# Mutating a helical minibinder against Candida Mei5

A tryptophan sat in the middle of the binding site on Candida Mei5, its broad indole ring projecting from a largely nonpolar helical face with charged residues at either end.

Target sequence: MGPVQAYEANLDKQLRMYKLRKDSLVKAAKYVKDEDKIQHLINYWRTVAQYASNYVFNERSVAIEKMGGFQEWQKRQWEKKNERKREERDVLWERISEELQATSEESRSSMIEQLAEIGFVVSSDGEILEDLHIEIEEAPTFSNEFTMRDLYKILRLDYDLVYK

Starting minibinder, 86 residues: EDEDEDEEDEEGFSEDERRVIRRGRKGKKKARIAKIILELIQELIALKMEIREAKERGDDDEELEEKEREYADLALEAAELIAELQ

Folding the sequences together gives this model.
Amino acid sequence: MGPVQAYEANLDKQLRMYKLRKDSLVKAAKYVKDEDKIQHLINYWRTVAQYASNYVFNERSVAIEKMGGFQEWQKRQWEKKNERKREERDVLWERISEELQATSEESRSSMIEQLAEIGFVVSSDGEILEDLHIEIEEAPTFSNEFTMRDLYKILRLDYDLVYK
Amino acid sequence: EDEDEDEEDEEGFSEDERRVIRRGRKGKKKARIAKIILELIQELIALKMEIREAKERGDDDEELEEKEREYADLALEAAELIAELQ
Repeated sequence: MGPVQAYEANLDKQLRMYKLRKDSLVKAAKYVKDEDKIQHLINYWRTVAQYASNYVFNERSVAIEKMGGFQEWQKRQWEKKNERKREERDVLWERISEELQATSEESRSSMIEQLAEIGFVVSSDGEILEDLHIEIEEAPTFSNEFTMRDLYKILRLDYDLVYK
Repeated sequence: EDEDEDEEDEEGFSEDERRVIRRGRKGKKKARIAKIILELIQELIALKMEIREAKERGDDDEELEEKEREYADLALEAAELIAELQ
């Protein structure tokens, strides 16, 4: 390889290196521009969501005040939740009682034993004597203030997506 | 434009009472529309974040265009509801 050919090879290497640098900078510039556009649209939708949220929040706040305030509203929701749990349990107990009455006396003791393994103490007559699945929930301390986070929980929406 | 008013004027209501009733029904309808807008916006924000991540991964251009079309469809739906709210 002669000296002129070595010099030209080095120039070619330098040109390829500069082209790679240029291509990298062009890609980086495009990425920054696209990122700015995406973030701007996200911010736009967050702003619209916050305006709509204020409207829903005011409407919900009026309804809550009509029910006696946020503490009273929370108490009623907690009571409804427990009533649903009780109704579901009553349906389950009715089915257990029917199964025990339909079962022969020989099979009944085996079924009663199986029920005890899962937390139900049942008499031979099919009455529930003890339910070890009893959820003894003390009423939680209810907050006085209805907030936007509370609204988003009620609506099953992601608060942190909108308010960052 | 749905001009279905399920409003029935009640017998014996005055004009002032009818105005209050109509205003209350209008407020409930707007609150329902606002809730739908919020749900759509949750999807729009999530989709734009998904598009951002897909671009960072270098995903296929065809997949990115499909996501951009989905975004455009949802954005149009949201815009129509926002206009209806105003």

The structures and binding effects described here, however plausible, were computed and not measured.

The binder's first helix ran along the site. Its Ile41, Leu44 and Ile45 surrounded that tryptophan, target Trp45, joined by Tyr71 and Ala78 from its second helix. Each trial mutated the incumbent, the best design so far.

## Trial 1: L38D and M49S

L38D and M49S were introduced, and predicted binding declined steeply. Binder Leu38 had nestled among target Ala49, Ala52, Ser53 and Leu157, while binder Met49 had covered target Ile42 and Leu161. The variant could not be placed reliably. Burying a carboxylate and shortening a nonpolar side chain could each have been costly.

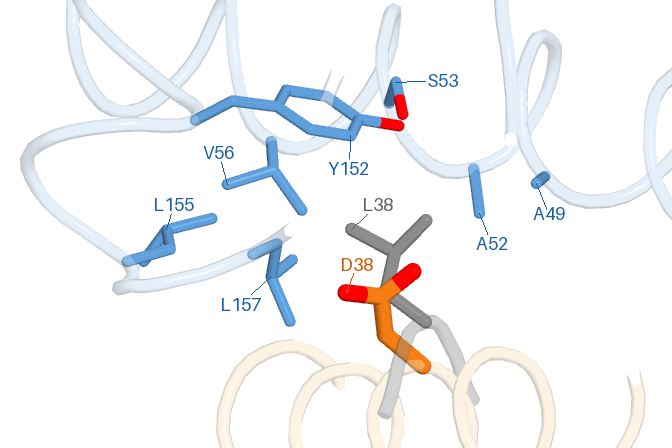
L38D overlaid on the earlier pose, with the old side chain gray, the new one orange and target residues, including Ala49, Ala52 and Leu157, blue. In every panel, a dashed line is a polar contact in that particular model; the discussion ignores those that don't recur across predictions.

## Trial 2: K35E and L38Y

With K35E and L38Y in the binder, predicted affinity fell sharply. Binder Lys35 had rested against target Leu155, near binder Leu38, and no dependable arrangement emerged after the change. Tyrosine may have been too bulky for the leucine's niche, but this trial could not separate that from the charge reversal.

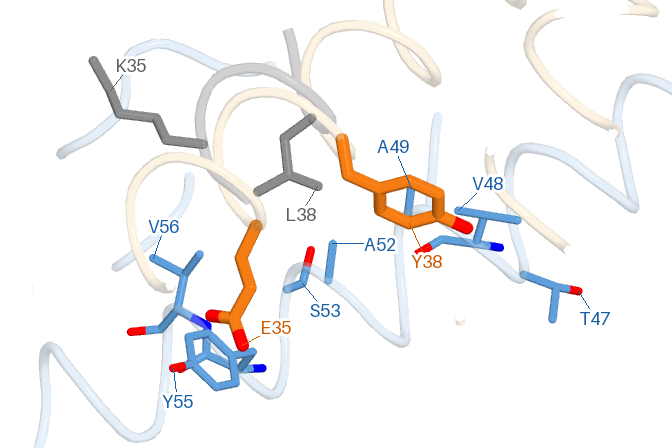
L38Y and K35E overlaid on the earlier pose, with target Ala49, Ala52, Ser53 and Val56.

## Trial 3: G27A and A31G

Against the incumbent, G27A with A31G was computed to bind far worse. Binder Gly27 had only grazed target Tyr55 and Glu59, and binder Ala31 had leaned on that glutamate. The new binding geometry was uncertain. Glycine at 31 may have both removed a contact and loosened the helix.

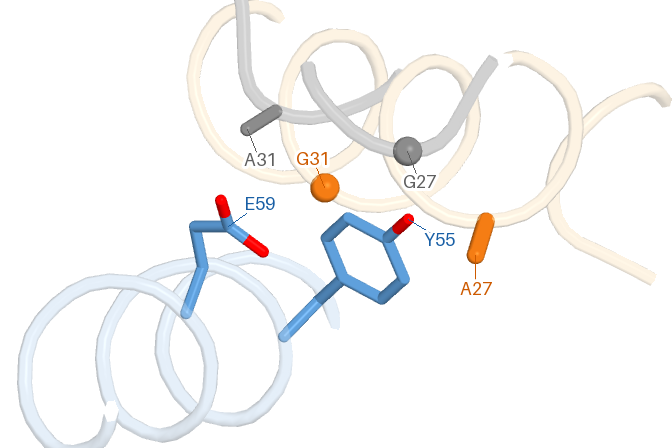
A31G and G27A overlaid on the earlier pose, with target Tyr55 and Glu59.

## Trial 4: E39M and K48R

The prediction for E39M with K48R was that binding went far down. Binder position 39 skimmed target Leu157 both before and after. Binder Arg48 kept the lysine's contacts with target Leu41 and Ile42 but lost target Ile38, while binder Lys35 gained target Val56. These modest shifts did not explain so large a drop.

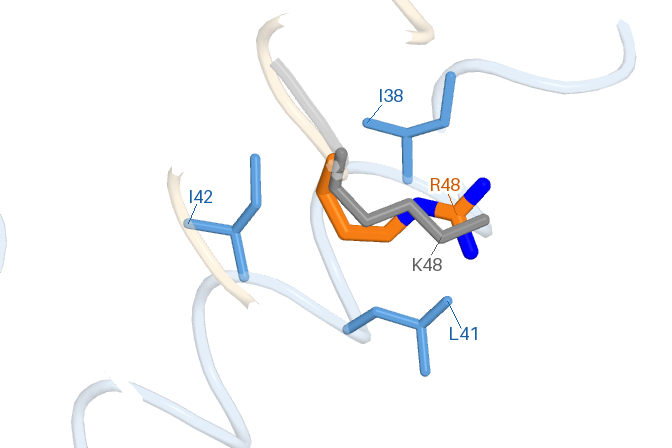
K48R with target Ile38, Leu41 and Ile42.

## Trial 5: R52V and K55F

The R52V and K55F form was predicted to grip the target much less tightly. Binder Arg52 had lain against target Glu35 and Ile38, forming a salt bridge to the former and a hydrogen bond to target Gln39. Binder Lys55 had been peripheral. Valine could supply neither polar bond, perhaps one reason the variant found no convincing fit.

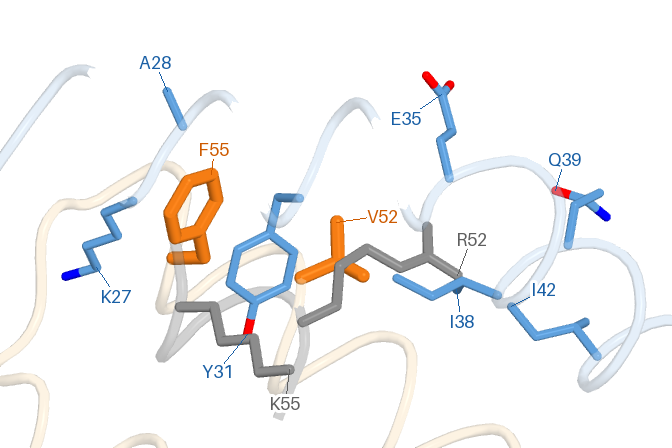
R52V and K55F with target Tyr31, Glu35, Ile38 and Gln39.

## Trial 6: A34L and R52Q

Making A34L and R52Q brought a large decline in modelled binding, and the complex was poorly defined. Binder Ala34 had sat just within reach of target Ala52, Tyr55 and Val56, where leucine may have been crowded. Glutamine at binder position 52 could still donate hydrogen bonds but lacked arginine's charge and length.

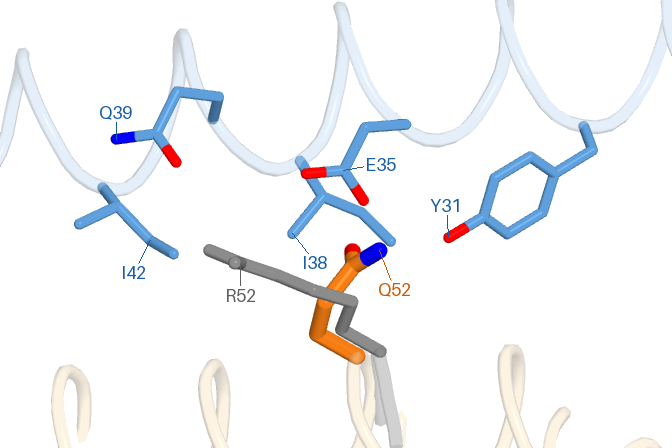
R52Q overlaid on the earlier pose, with target Glu35, Ile38 and Gln39.

## Trial 7: L38I and L44Q

When L38I and L44Q went in, expected affinity dropped heavily, so the starting design remained the incumbent. No trustworthy placement was found. Isoleucine branches closer to the backbone than leucine and may have fitted poorly against target Ala49 and Ala52, while glutamine put a polar amide where binder Leu44 had met target Trp45.

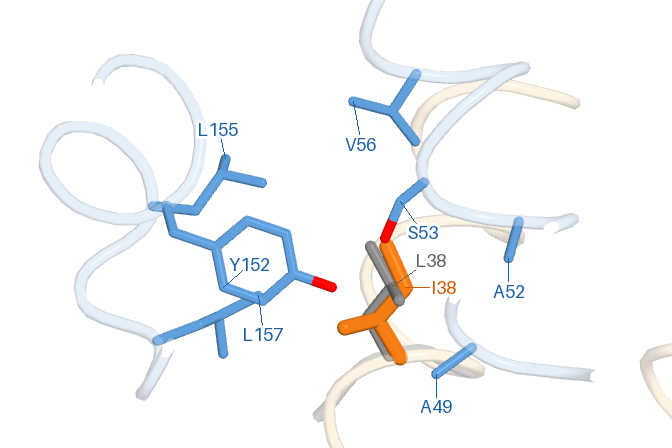
L38I overlaid on the earlier pose, with target Ala49, Ala52, Ser53 and Leu157.

## Trial 8: E56R and D60P

Compared with the incumbent, E56R with D60P was predicted to bind better, and both mutations were carried forward. Binder Glu56 had touched and hydrogen-bonded to target Tyr31, but lay near the like charge of target Glu35. Binder Arg56 gave up the tyrosine and took over the salt bridge to that glutamate from binder Arg52.

Binder loop position 60 made no lasting target contact in either form. Elsewhere, binder Ala75 met target Trp45 and binder Leu85 met target Tyr55. Turning repulsion into attraction plausibly helped, although a contribution from the proline could not be excluded.

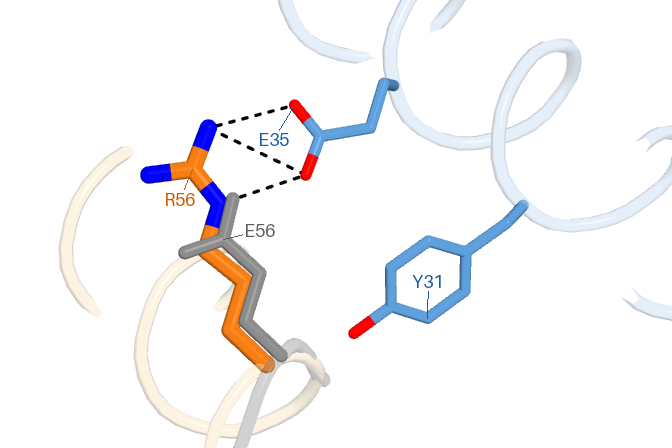
E56R with target Tyr31 and Glu35.

## Trial 9: A31L and R52K

For A31L with R52K, computed binding was sharply down, and the binder's position was unresolved. Leucine may have overfilled the space between binder position 31 and target Glu59. Lysine preserved the charge of binder Arg52, but perhaps not its hydrogen bond to target Gln39 or its fit against target Ile38.

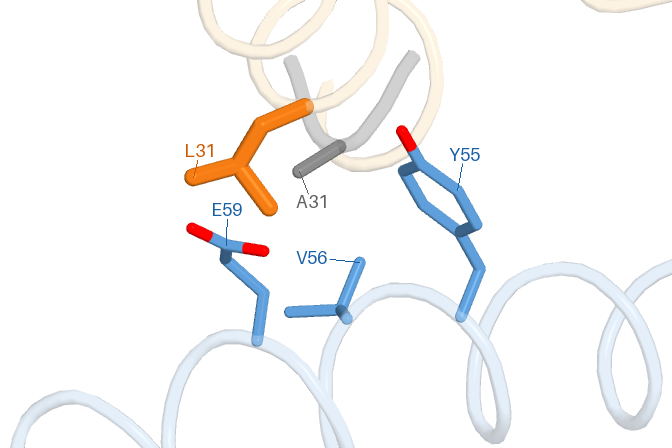
A31L with target Tyr55, Val56 and Glu59.

## Trial 10: K35E and L44I

The K35E and L44I form held the target more tightly in the prediction and became the incumbent. Binder Glu35 retained the contact with target Leu155, added target Val56 and formed a salt bridge with target Arg60. Binder Ile44 stayed on target Trp45. Binder Lys30 settled against target Tyr55, while binder Ala34, Ile82 and Leu85 eased away from target Ala52, Val48 and Tyr55, respectively.

The new charge pair was a likely, though not isolated, source of the gain. It also cast suspicion on L38Y in trial 2, where K35E had a different partner and background.

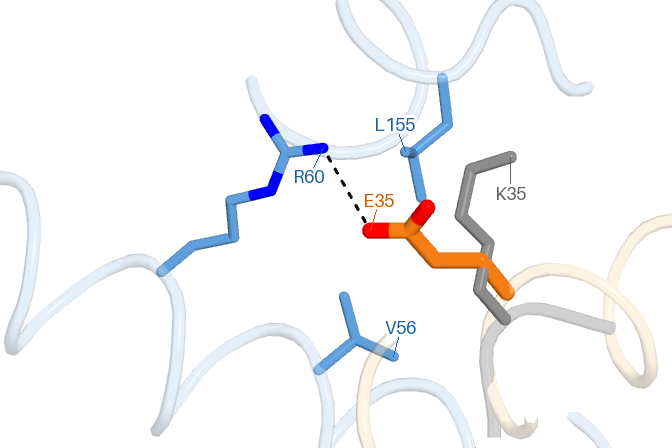
K35E with target Val56, Arg60 and Leu155.

## Trial 11: A34K and I45Y

A34K and I45Y were introduced, with a severe decline in predicted binding. Binder Ile45 had fitted between target Trp45, Arg46 and Leu161, a space possibly too tight for tyrosine. Lysine at binder position 34 would also have brought bulk and charge toward target Ala52 and Val56. There was no reliable structure to distinguish these explanations.

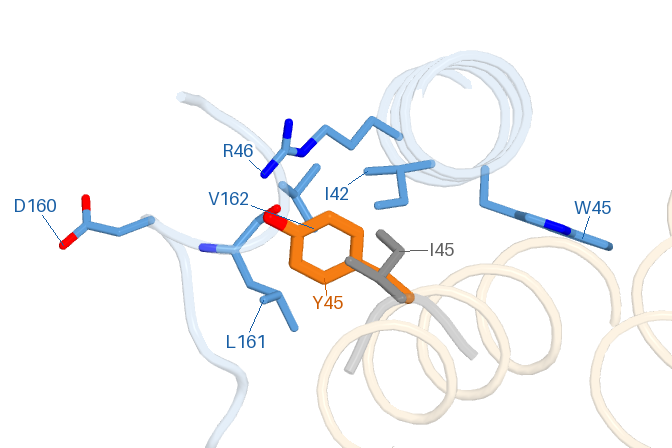
I45Y overlaid on the earlier pose, with target Trp45, Arg46 and Leu161.

## Trial 12: I41F and I45Y

With I41F and I45Y installed, modelled affinity plunged, and no clear binding mode remained. Binder Ile41 had contacted target Trp45, Val48 and Ala49, one helical turn from binder Ile45. Aromatic rings at both central positions may have held the helices apart.

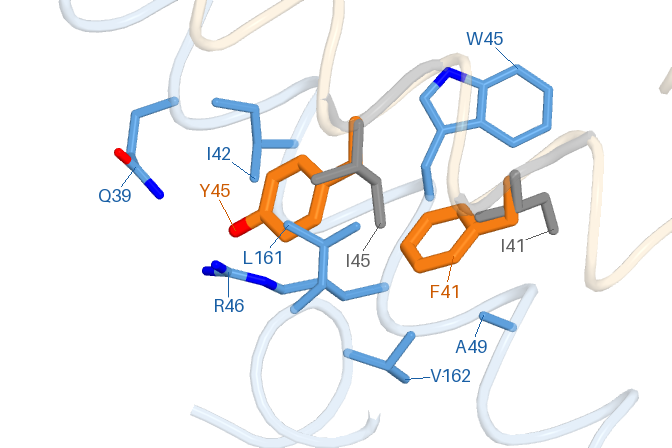
I41F and I45Y overlaid on the earlier pose, with target Trp45, Arg46, Ala49 and Leu161.

## Trial 13: I37S and M49V

Set against the incumbent, I37S with M49V was computed to bind worse. Binder Ser37 lost the isoleucine's light touch on target Ala52. Binder Val49 kept target Ile42 but, unlike methionine, did not reach target Leu161. Binder Ala34, Tyr71 and Ile82 gained packing with the target, apparently too little to compensate.

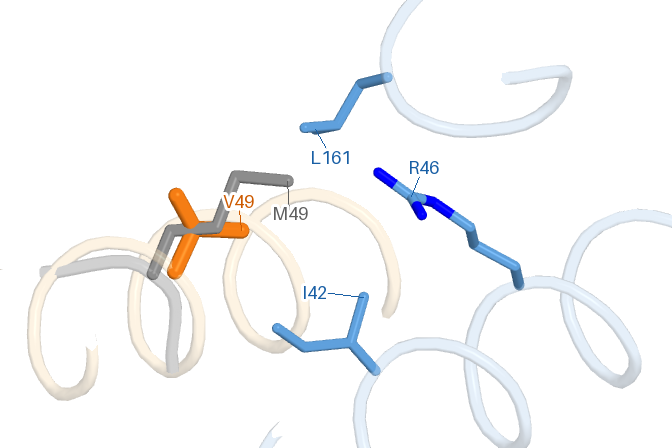
M49V with target Ile42, Arg46 and Leu161.

## Trial 14: I45Y and R52L

The call for I45Y with R52L was a large fall in predicted binding, with no credible docking. Besides the possible crowding near target Trp45, leucine could not reproduce the hydrogen bond from binder Arg52 to target Gln39.

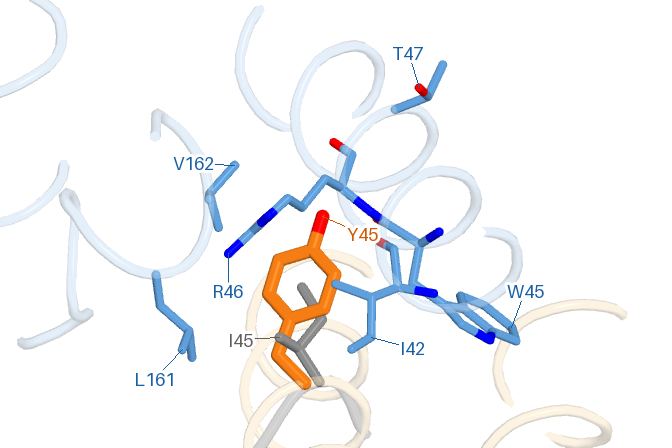
I45Y overlaid on the earlier pose, with target Ile42, Trp45, Arg46 and Leu161.

## Trial 15: I45Y and K48A

The I45Y and K48A form was expected to grip far more weakly, and its placement was doubtful. Alanine probably fell short of target Leu41 and Ile42, which the long side chain of binder Lys48 had covered. Every I45Y variant fared badly, implicating the tyrosine, though it was never tested alone.

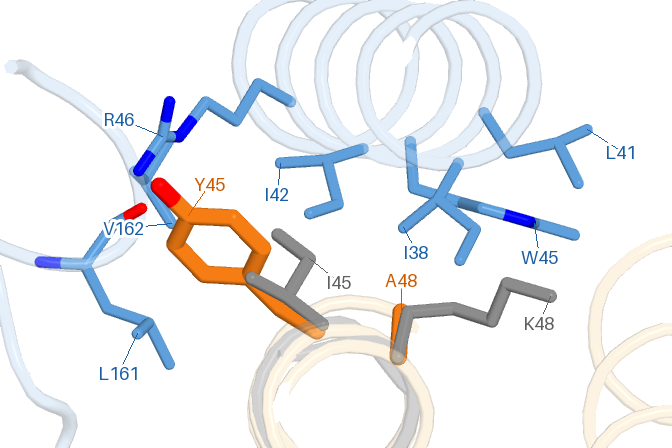
I45Y and K48A overlaid on the earlier pose, with target Leu41, Ile42, Trp45 and Leu161.

## The final design: K35E, L44I, E56R and D60P

The incumbent from trial 10 was the best overall. It was predicted to bind far better than the start, through a confidently modelled interface.

Final sequence: EDEDEDEEDEEGFSEDERRVIRRGRKGKKKARIAEIILELIQEIIALKMEIREAKRRGDPDEELEEKEREYADLALEAAELIAELQ

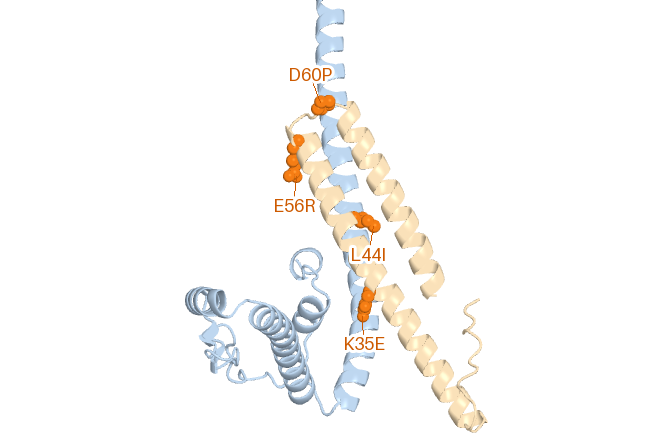
The final complex, with the target pale blue, the binder pale orange and side chains that differ from the start as orange spheres.

## What Mei5 wanted from a binder

The predictions favored a closely fitted aliphatic core. Binder Leu38 lay against target Ala49, Ala52 and Leu157, and binder Ile41, Ile44 and Ile45 enclosed target Trp45, supported by binder Ala75, Ala78 and a hydrogen bond from binder Tyr71. Long side chains at binder positions 48 and 49 covered target Leu41, Ile42 and Leu161, and binder Gln42, never mutated, hydrogen-bonded to the backbone of target Asp158.

At the ends, they favored complementary charge: binder Glu35 facing target Arg60, and binder Arg56 facing target Glu35, with binder Arg52 retained beside target Gln39.

Because mutations came in pairs, the cautions remained inferences. The predictions disfavored binders with aromatics at 41 or 45, replacements for Leu38, Lys48 or Arg52, a polar residue at 44, shorter side chains at 49, or departures from alanine at 31 and 34.